# Editing a minibinder against a Flavobacterium lipocalin-like protein

A tyrosine, offering both an aromatic face and a hydrogen-bonding hydroxyl, marks the strands that form this site. The target is a lipocalin-like domain-containing protein from Flavobacterium, possibly just one domain of it. All structures and binding effects here are computed, and none is measured.

Target sequence: MKTIKSIFTLLAFTTLLSCSKDDNDSRQPTVAELLTSGRWYFESMTTVTLDNCGKNTSIQFYENGNIYTETYSLNGASECVLSQVNSGTYELLSDTQLSTTNGSETNSSLVIVQISETQLIIRDESGSTHNTITFDKTQG

Starting 90-residue binder: MKVTLELNGKEITLNADGSEQDKFQLKMFLERYLPVDDEEIAKKIVEAAFKVFKEADGKISAEEFIEKLREYAPEDAQEYIDKMEKKMKQ

A model of the two together, with the target as the first chain:
Amino acid sequence: MKTIKSIFTLLAFTTLLSCSKDDNDSRQPTVAELLTSGRWYFESMTTVTLDNCGKNTSIQFYENGNIYTETYSLNGASECVLSQVNSGTYELLSDTQLSTTNGSETNSSLVIVQISETQLIIRDESGSTHNTITFDKTQG
Amino acid sequence: MKVTLELNGKEITLNADGSEQDKFQLKMFLERYLPVDDEEIAKKIVEAAFKVFKEADGKISAEEFIEKLREYAPEDAQEYIDKMEKKMKQ
Repeated sequence: MKTIKSIFTLLAFTTLLSCSKDDNDSRQPTVAELLTSGRWYFESMTTVTLDNCGKNTSIQFYENGNIYTETYSLNGASECVLSQVNSGTYELLSDTQLSTTNGSETNSSLVIVQISETQLIIRDESGSTHNTITFDKTQG
Repeated sequence: MKVTLELNGKEITLNADGSEQDKFQLKMFLERYLPVDDEEIAKKIVEAAFKVFKEADGKISAEEFIEKLREYAPEDAQEYIDKMEKKMKQ
């Protein structure tokens, strides 16, 4: 209860400080609000075929700029288990441009192609072959 | 420094240097196995876990991790460590 009220108060306070720029009666969530709205599970990638186990892999973006990821893969008994965790940071450079940092490695060539309540599509343009990654809110 | 935790037939690498990023990573990892109703208890468990990892010399099994966690965590965290152990065995 206290934690929920504190988080809500902080968001409301932050929103009020920026409120002069959002005068519409019909409100759409911002890209930042959608991005941090919950856990995003891998659905597909253009460069790699995901098996059912790999679709349990997820990324979560936090309002404080942190990222947490969990990778799932099959173990020696063919059980789908957590196999890797990672953390890092991100910054929204614009409504379509995302920068992520993991350790000393920064990727500022991530484009948000589509974002909604239920889908996130990111294209990684850092290499000559662009990898497009589709996430949804459904594990599996 | 990095520590490898052997869990369910996989080796999960965690950063154990005590930076704020390392604490965030460990907290998020542990929350999968720990019902988080009490932030102060969770904090004590994360601190104990860093102590276990600092002493692990690079690698530790899940069973040994839980055993050591019980040694370092305070009395009020023990019930939660029992719950964590059960979840980690699933």

That tyrosine is target Y62. The binder faces the site with its second strand and first helix. Each round edits the parent sequence, meaning the best design so far.

## Round 1: E11->S, R32->H, Y33->V

Binder R32, in helix 1, forms a salt bridge with target E70 and hydrogen-bonds to Y72. Binder E11 and Y33 only graze target S83 and L82, respectively. Predicted affinity falls steeply, and the complex cannot be modelled reliably. Histidine, shorter and mostly neutral, probably cannot keep the salt bridge, though the other edits may contribute.

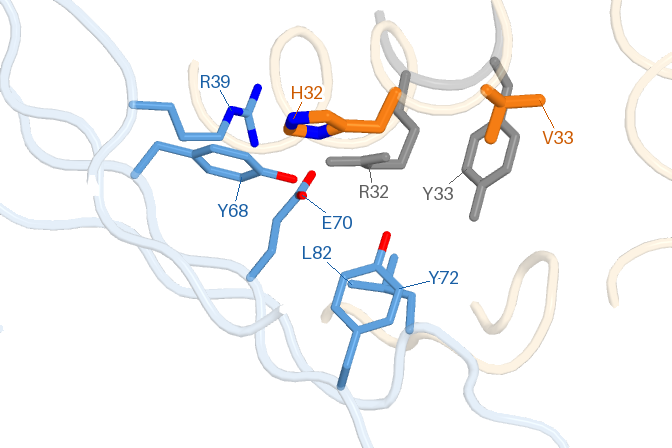
R32->H and Y33->V, overlaid on the parent's pose near target E70, Y72 and L82, with old side chains gray, new ones orange and target residues blue. The close-ups each come from a single predicted structure, whose polar contacts are dashed; only those that persist from model to model count as bonds in the text.

## Round 2: K10->L, F24->V

Binder K10, in strand 2, hydrogen-bonds to target S73 and L74, while F24 in helix 1 lies against Y62, Y68 and their neighbors. The variant is predicted to bind far worse, with no dependable placement. Leucine lacks the amine and valine the broad ring, so either loss could matter.

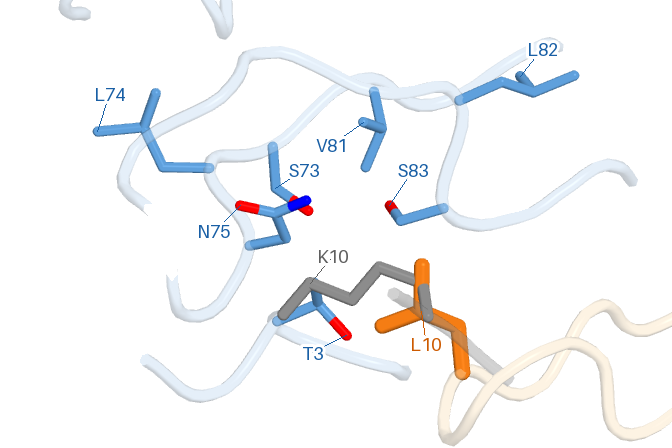
K10->L beside target S73, L74, N75 and V81.

## Round 3: L14->M, M28->Q, K86->E

Binder L14 brushes target V85, M28 in helix 1 rests on Y62 and Y68, and K86 makes no lasting contact. Predicted affinity rises, and these edits enter the parent sequence.

Q28 still touches both tyrosines and adds a hydrogen bond to Y62, while M14 settles against V85. Binder T13 now pairs its backbone with target S83 and V85, and N15 bonds to N86, although N8 loses its contacts and K10 its bond to S73. The amide and strand pairing plausibly help, but no edit is isolated.

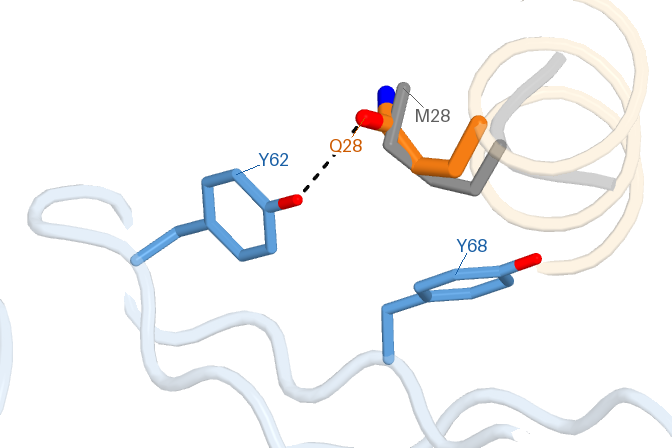
M28->Q beside target Y62 and Y68.

## Round 4: A16->I, F24->D, V36->S

Binder F24 now leans on target Y62 and N66; loop residues A16 and V36 have no stable contacts. This design is predicted to bind much worse and finds no convincing position. As in round 2, removing the ring is a likely cause, here compounded by placing charge against an aromatic surface.

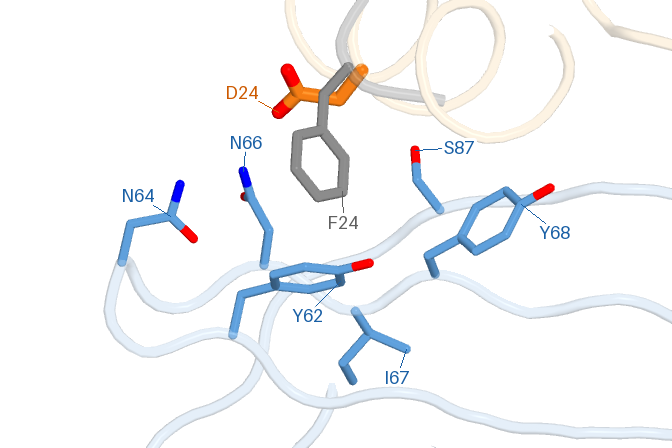
F24->D, overlaid on the parent's pose near target Y62, N66 and Y68.

## Round 5: N15->I, Q21->E, F29->Y

Binder N15 hydrogen-bonds to target N86. In helix 1, Q21 bonds to S87 and F29 covers L82 and V85. Predicted affinity falls sharply, leaving the binding arrangement uncertain. Each edit is suspect: isoleucine and glutamate remove amide donors, and tyrosine brings a hydroxyl to a greasy patch.

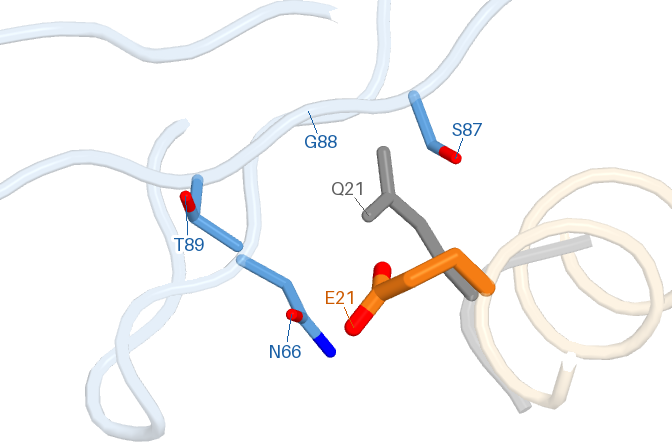
Q21->E, overlaid on the parent's pose near target N66, S87 and G88.

## Round 6: L34->I, F50->M

Neither binder L34, in a loop, nor F50, in helix 2, holds a target contact. The variant is predicted to bind better and becomes the parent sequence. The new residues also stay off the target, but binder Q21 gains a bond to the G88 backbone and R32 fits against E70. Any effect is presumably indirect.

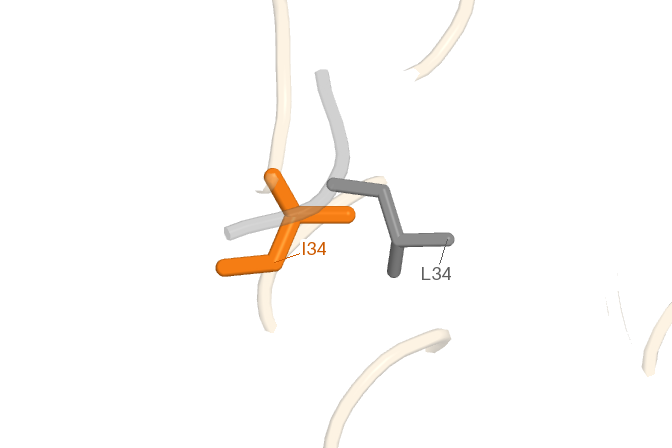
L34->I, with no target residue close enough to draw.

## Round 7: T13->A, Q25->M

Binder T13 pairs with target S83 and V85 through its backbone, and Q25 in helix 1 touches V85 and N86. Predicted affinity falls. A13 keeps the pairing and M25 reaches additionally to Y68 and S87, so contacts do not explain the loss. Alanine's weaker preference for strands might.

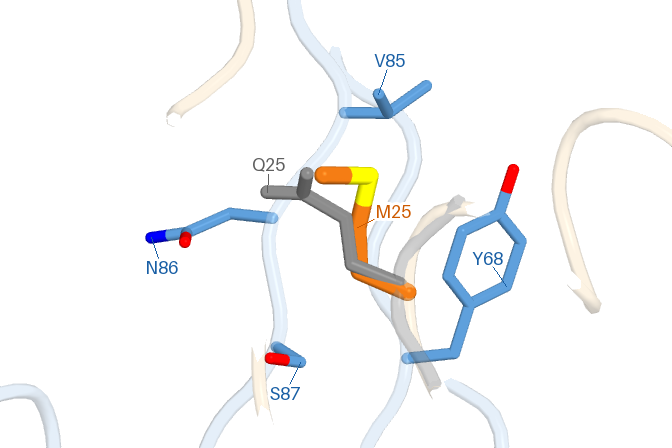
Q25->M among target Y68, V85, N86 and S87.

## Round 8: Q28->K, R32->Q

Binder Q28 hydrogen-bonds to target Y62, and R32 bridges to E70 while touching L82. The pair of edits is predicted to bind far worse. K28 still meets both tyrosines but lacks the hydrogen bond, and neutral Q32 hardly reaches E70. Either missing polar link could be responsible.

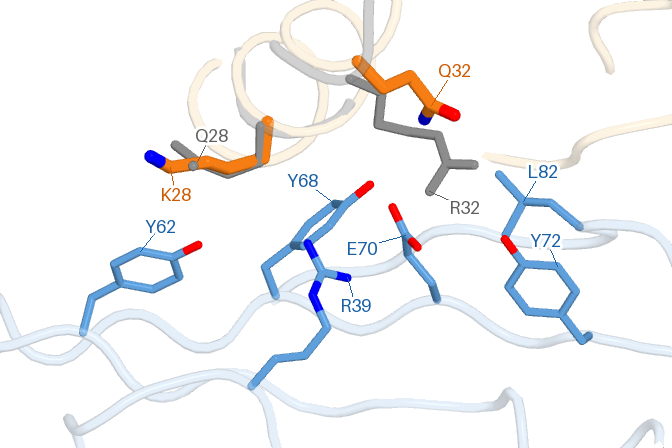
Q28->K and R32->Q near target Y62, Y68, E70 and L82.

## Round 9: Q21->L, R32->F

Binder Q21 hydrogen-bonds to target S87 and G88, and R32 pairs with E70. Again predicted affinity falls a long way. L21 stays against S87 and G88 without bonding, and F32 has no lasting contact. Hydrophobic bulk seems a poor substitute for polar groups here.

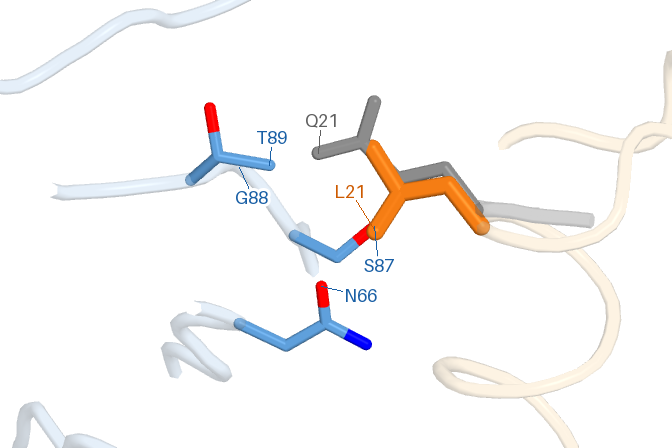
Q21->L beside target N66, S87 and G88.

## Round 10: N8->K, K51->R, F53->L

Binder N8, in a loop, and K51 and F53, in helix 2, have no steady target partners. The design is predicted to bind better, so all three edits carry forward. The replacements have no partners either, yet binder G9 gains a backbone bond to target N75 and I12 meets Q84. Strand 2 may sit more favorably.

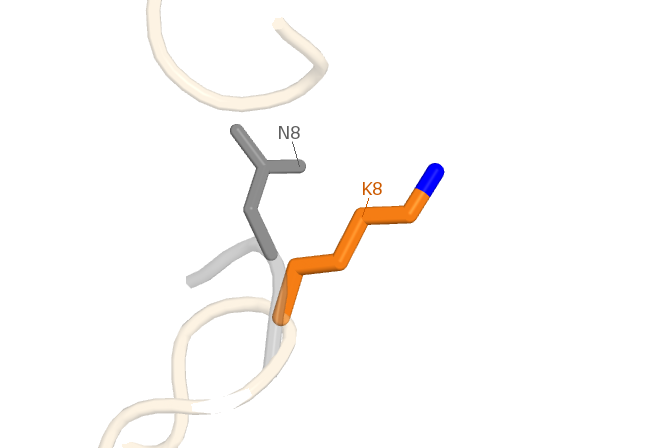
N8->K, with no target residue close enough to draw.

## Round 11: K8->N, Q28->F, D76->E

Binder Q28 sits against target Y62 and Y68, while K8 and helix 4's D76 make no stable contact. Predicted affinity falls heavily, and no trustworthy complex emerges. Phenylalanine cannot supply the bond to Y62 and may crowd the tyrosines.

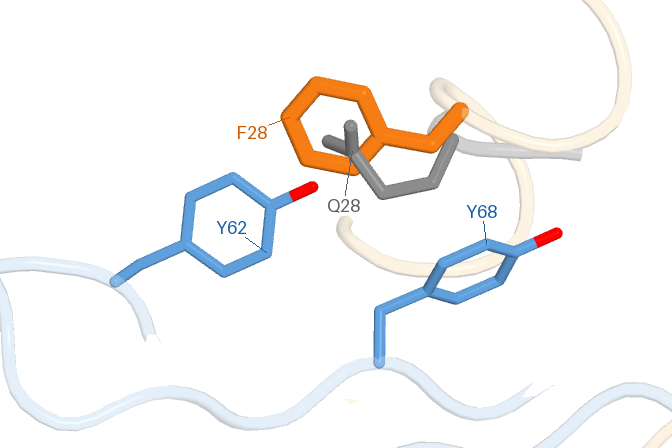
Q28->F, overlaid on the parent's pose near target Y62 and Y68.

## Round 12: Q25->F, Q28->F, D76->E

Binder Q25 touches target V85 and N86, Q28 bonds to Y62, and D76 has no partner. This variant is predicted to bind far worse and also lacks a reliable placement. Suspicion falls on the edits shared with round 11, especially F28 at the interface, though F25 may add crowding.

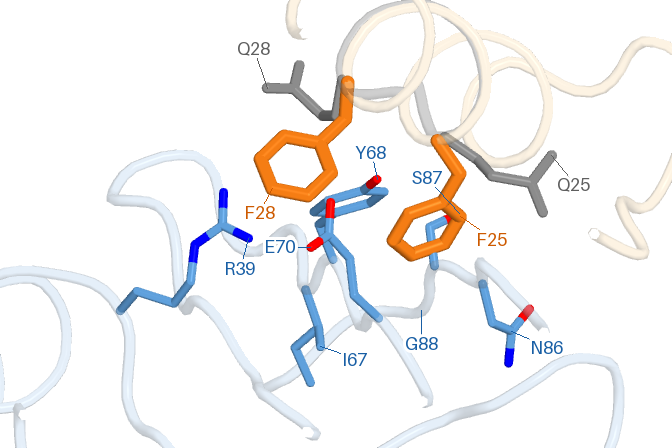
Q25->F and Q28->F, overlaid on the parent's pose near target Y68, E70, N86 and S87.

## Round 13: P35->E, D57->N, D76->E

Binder loop residues P35 and D57, like D76, make no steady target contact. Predicted affinity is about unchanged, and the parent sequence stays. The new side chains likewise engage nothing on the target.

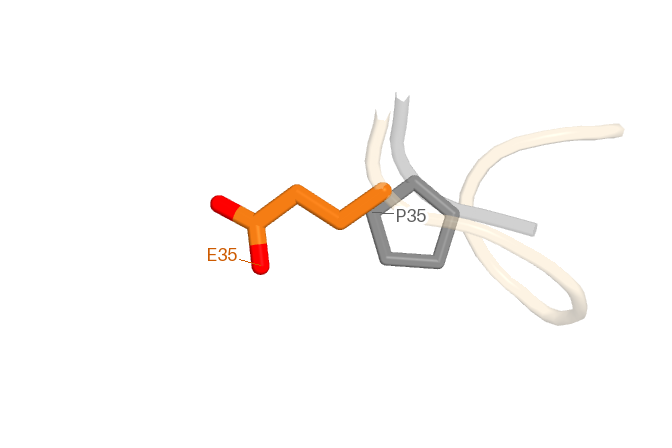
P35->E, with no target residue close enough to draw.

## Round 14: P35->E, D57->N

The same two noncontacting loop residues change, now without D76->E. Predicted affinity again holds level, with no new contacts, and the edits are dropped. Comparison with round 13 suggests D76->E is nearly neutral, strengthening the case against F28.

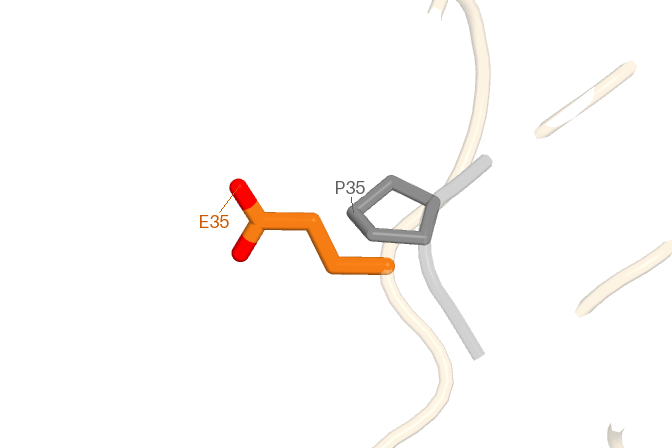
P35->E in its loop, with no target residue near enough to show.

## Round 15: K2->F, Q28->N

Binder K2, in strand 1, skims target Q84; Q28 touches both tyrosines and bonds to Y62. The result is predicted to bind worse. F2 remains marginal, while N28 keeps the hydrogen bond but no longer lies against Y62. Glutamine's extra methylene may let it do both.

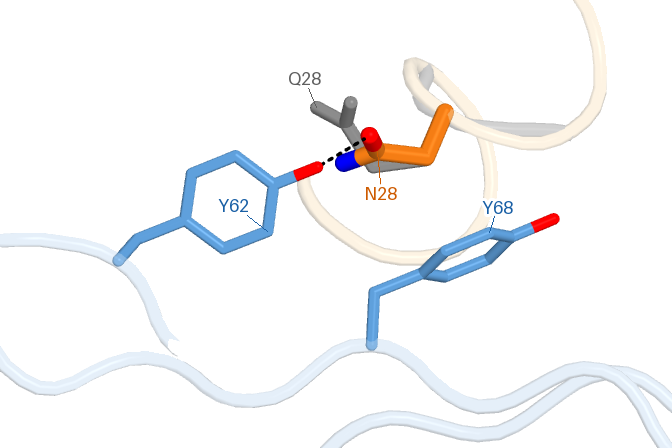
Q28->N beside target Y62 and Y68.

## Round 16: K2->A, D22->V, Q28->M

Binder K2 grazes target Q84, D22 in helix 1 has no partner, and Q28 bonds to Y62. Predicted affinity falls markedly. A2 and V22 make no contact, and M28 touches both tyrosines without the bond. Binder K10 and F24 gain contacts, but G9 and N15 lose their bonds to target N75 and N86. This fits a preference for Q28 without isolating it.

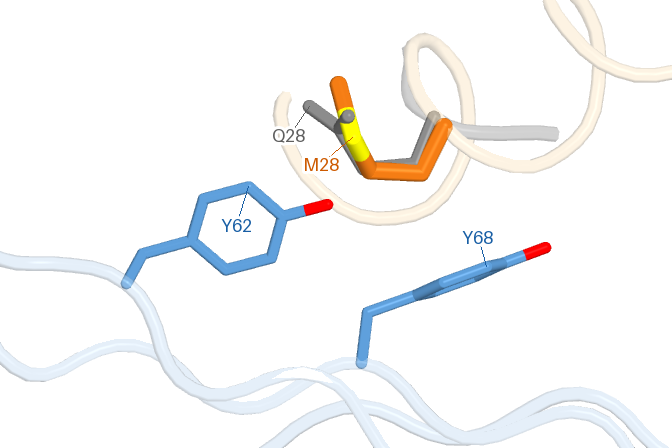
Q28->M beside target Y62 and Y68.

## What this target wants

The best design comes from round 10 and carries L14->M, M28->Q, K86->E, L34->I, F50->M, N8->K, K51->R and F53->L. It is predicted to bind far better than the start, with a confidently modelled interface.

Final sequence: MKVTLELKGKEITMNADGSEQDKFQLKQFLERYIPVDDEEIAKKIVEAAMRVLKEADGKISAEEFIEKLREYAPEDAQEYIDKMEEKMKQ

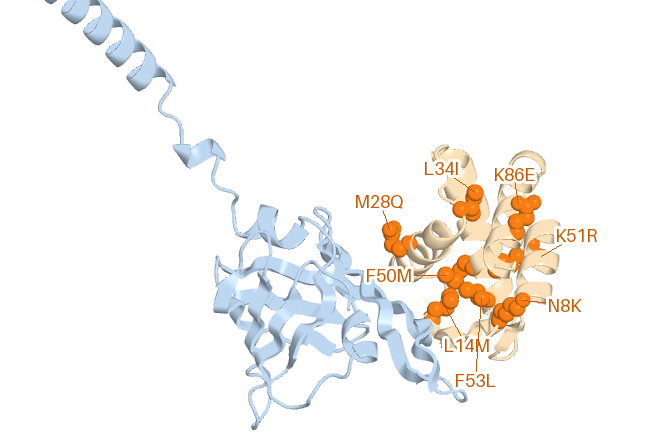
The final complex, with the target pale blue, the binder pale orange and side chains changed from the start as orange spheres.

Although edits always came in groups, the predictions favor a consistent pattern. Binder helix 1 carries glutamine at 21 for target N66, S87 and G88, an aromatic ring at 24 against Y62, and glutamine at 28 to touch both tyrosines and bond to Y62. Arginine at 32 pairs with target E70 despite the like charge of nearby R39.

Binder strand 2 pairs with target S83 and V85 through T13 and bonds to N86 through N15, while nonpolar I12, M14 and helix 1's F29 cover target L82 and V85. The predictions argue against shrinking F24, removing the charge at 32, or trading the glutamines at 21, 25 and 28 for hydrophobic side chains.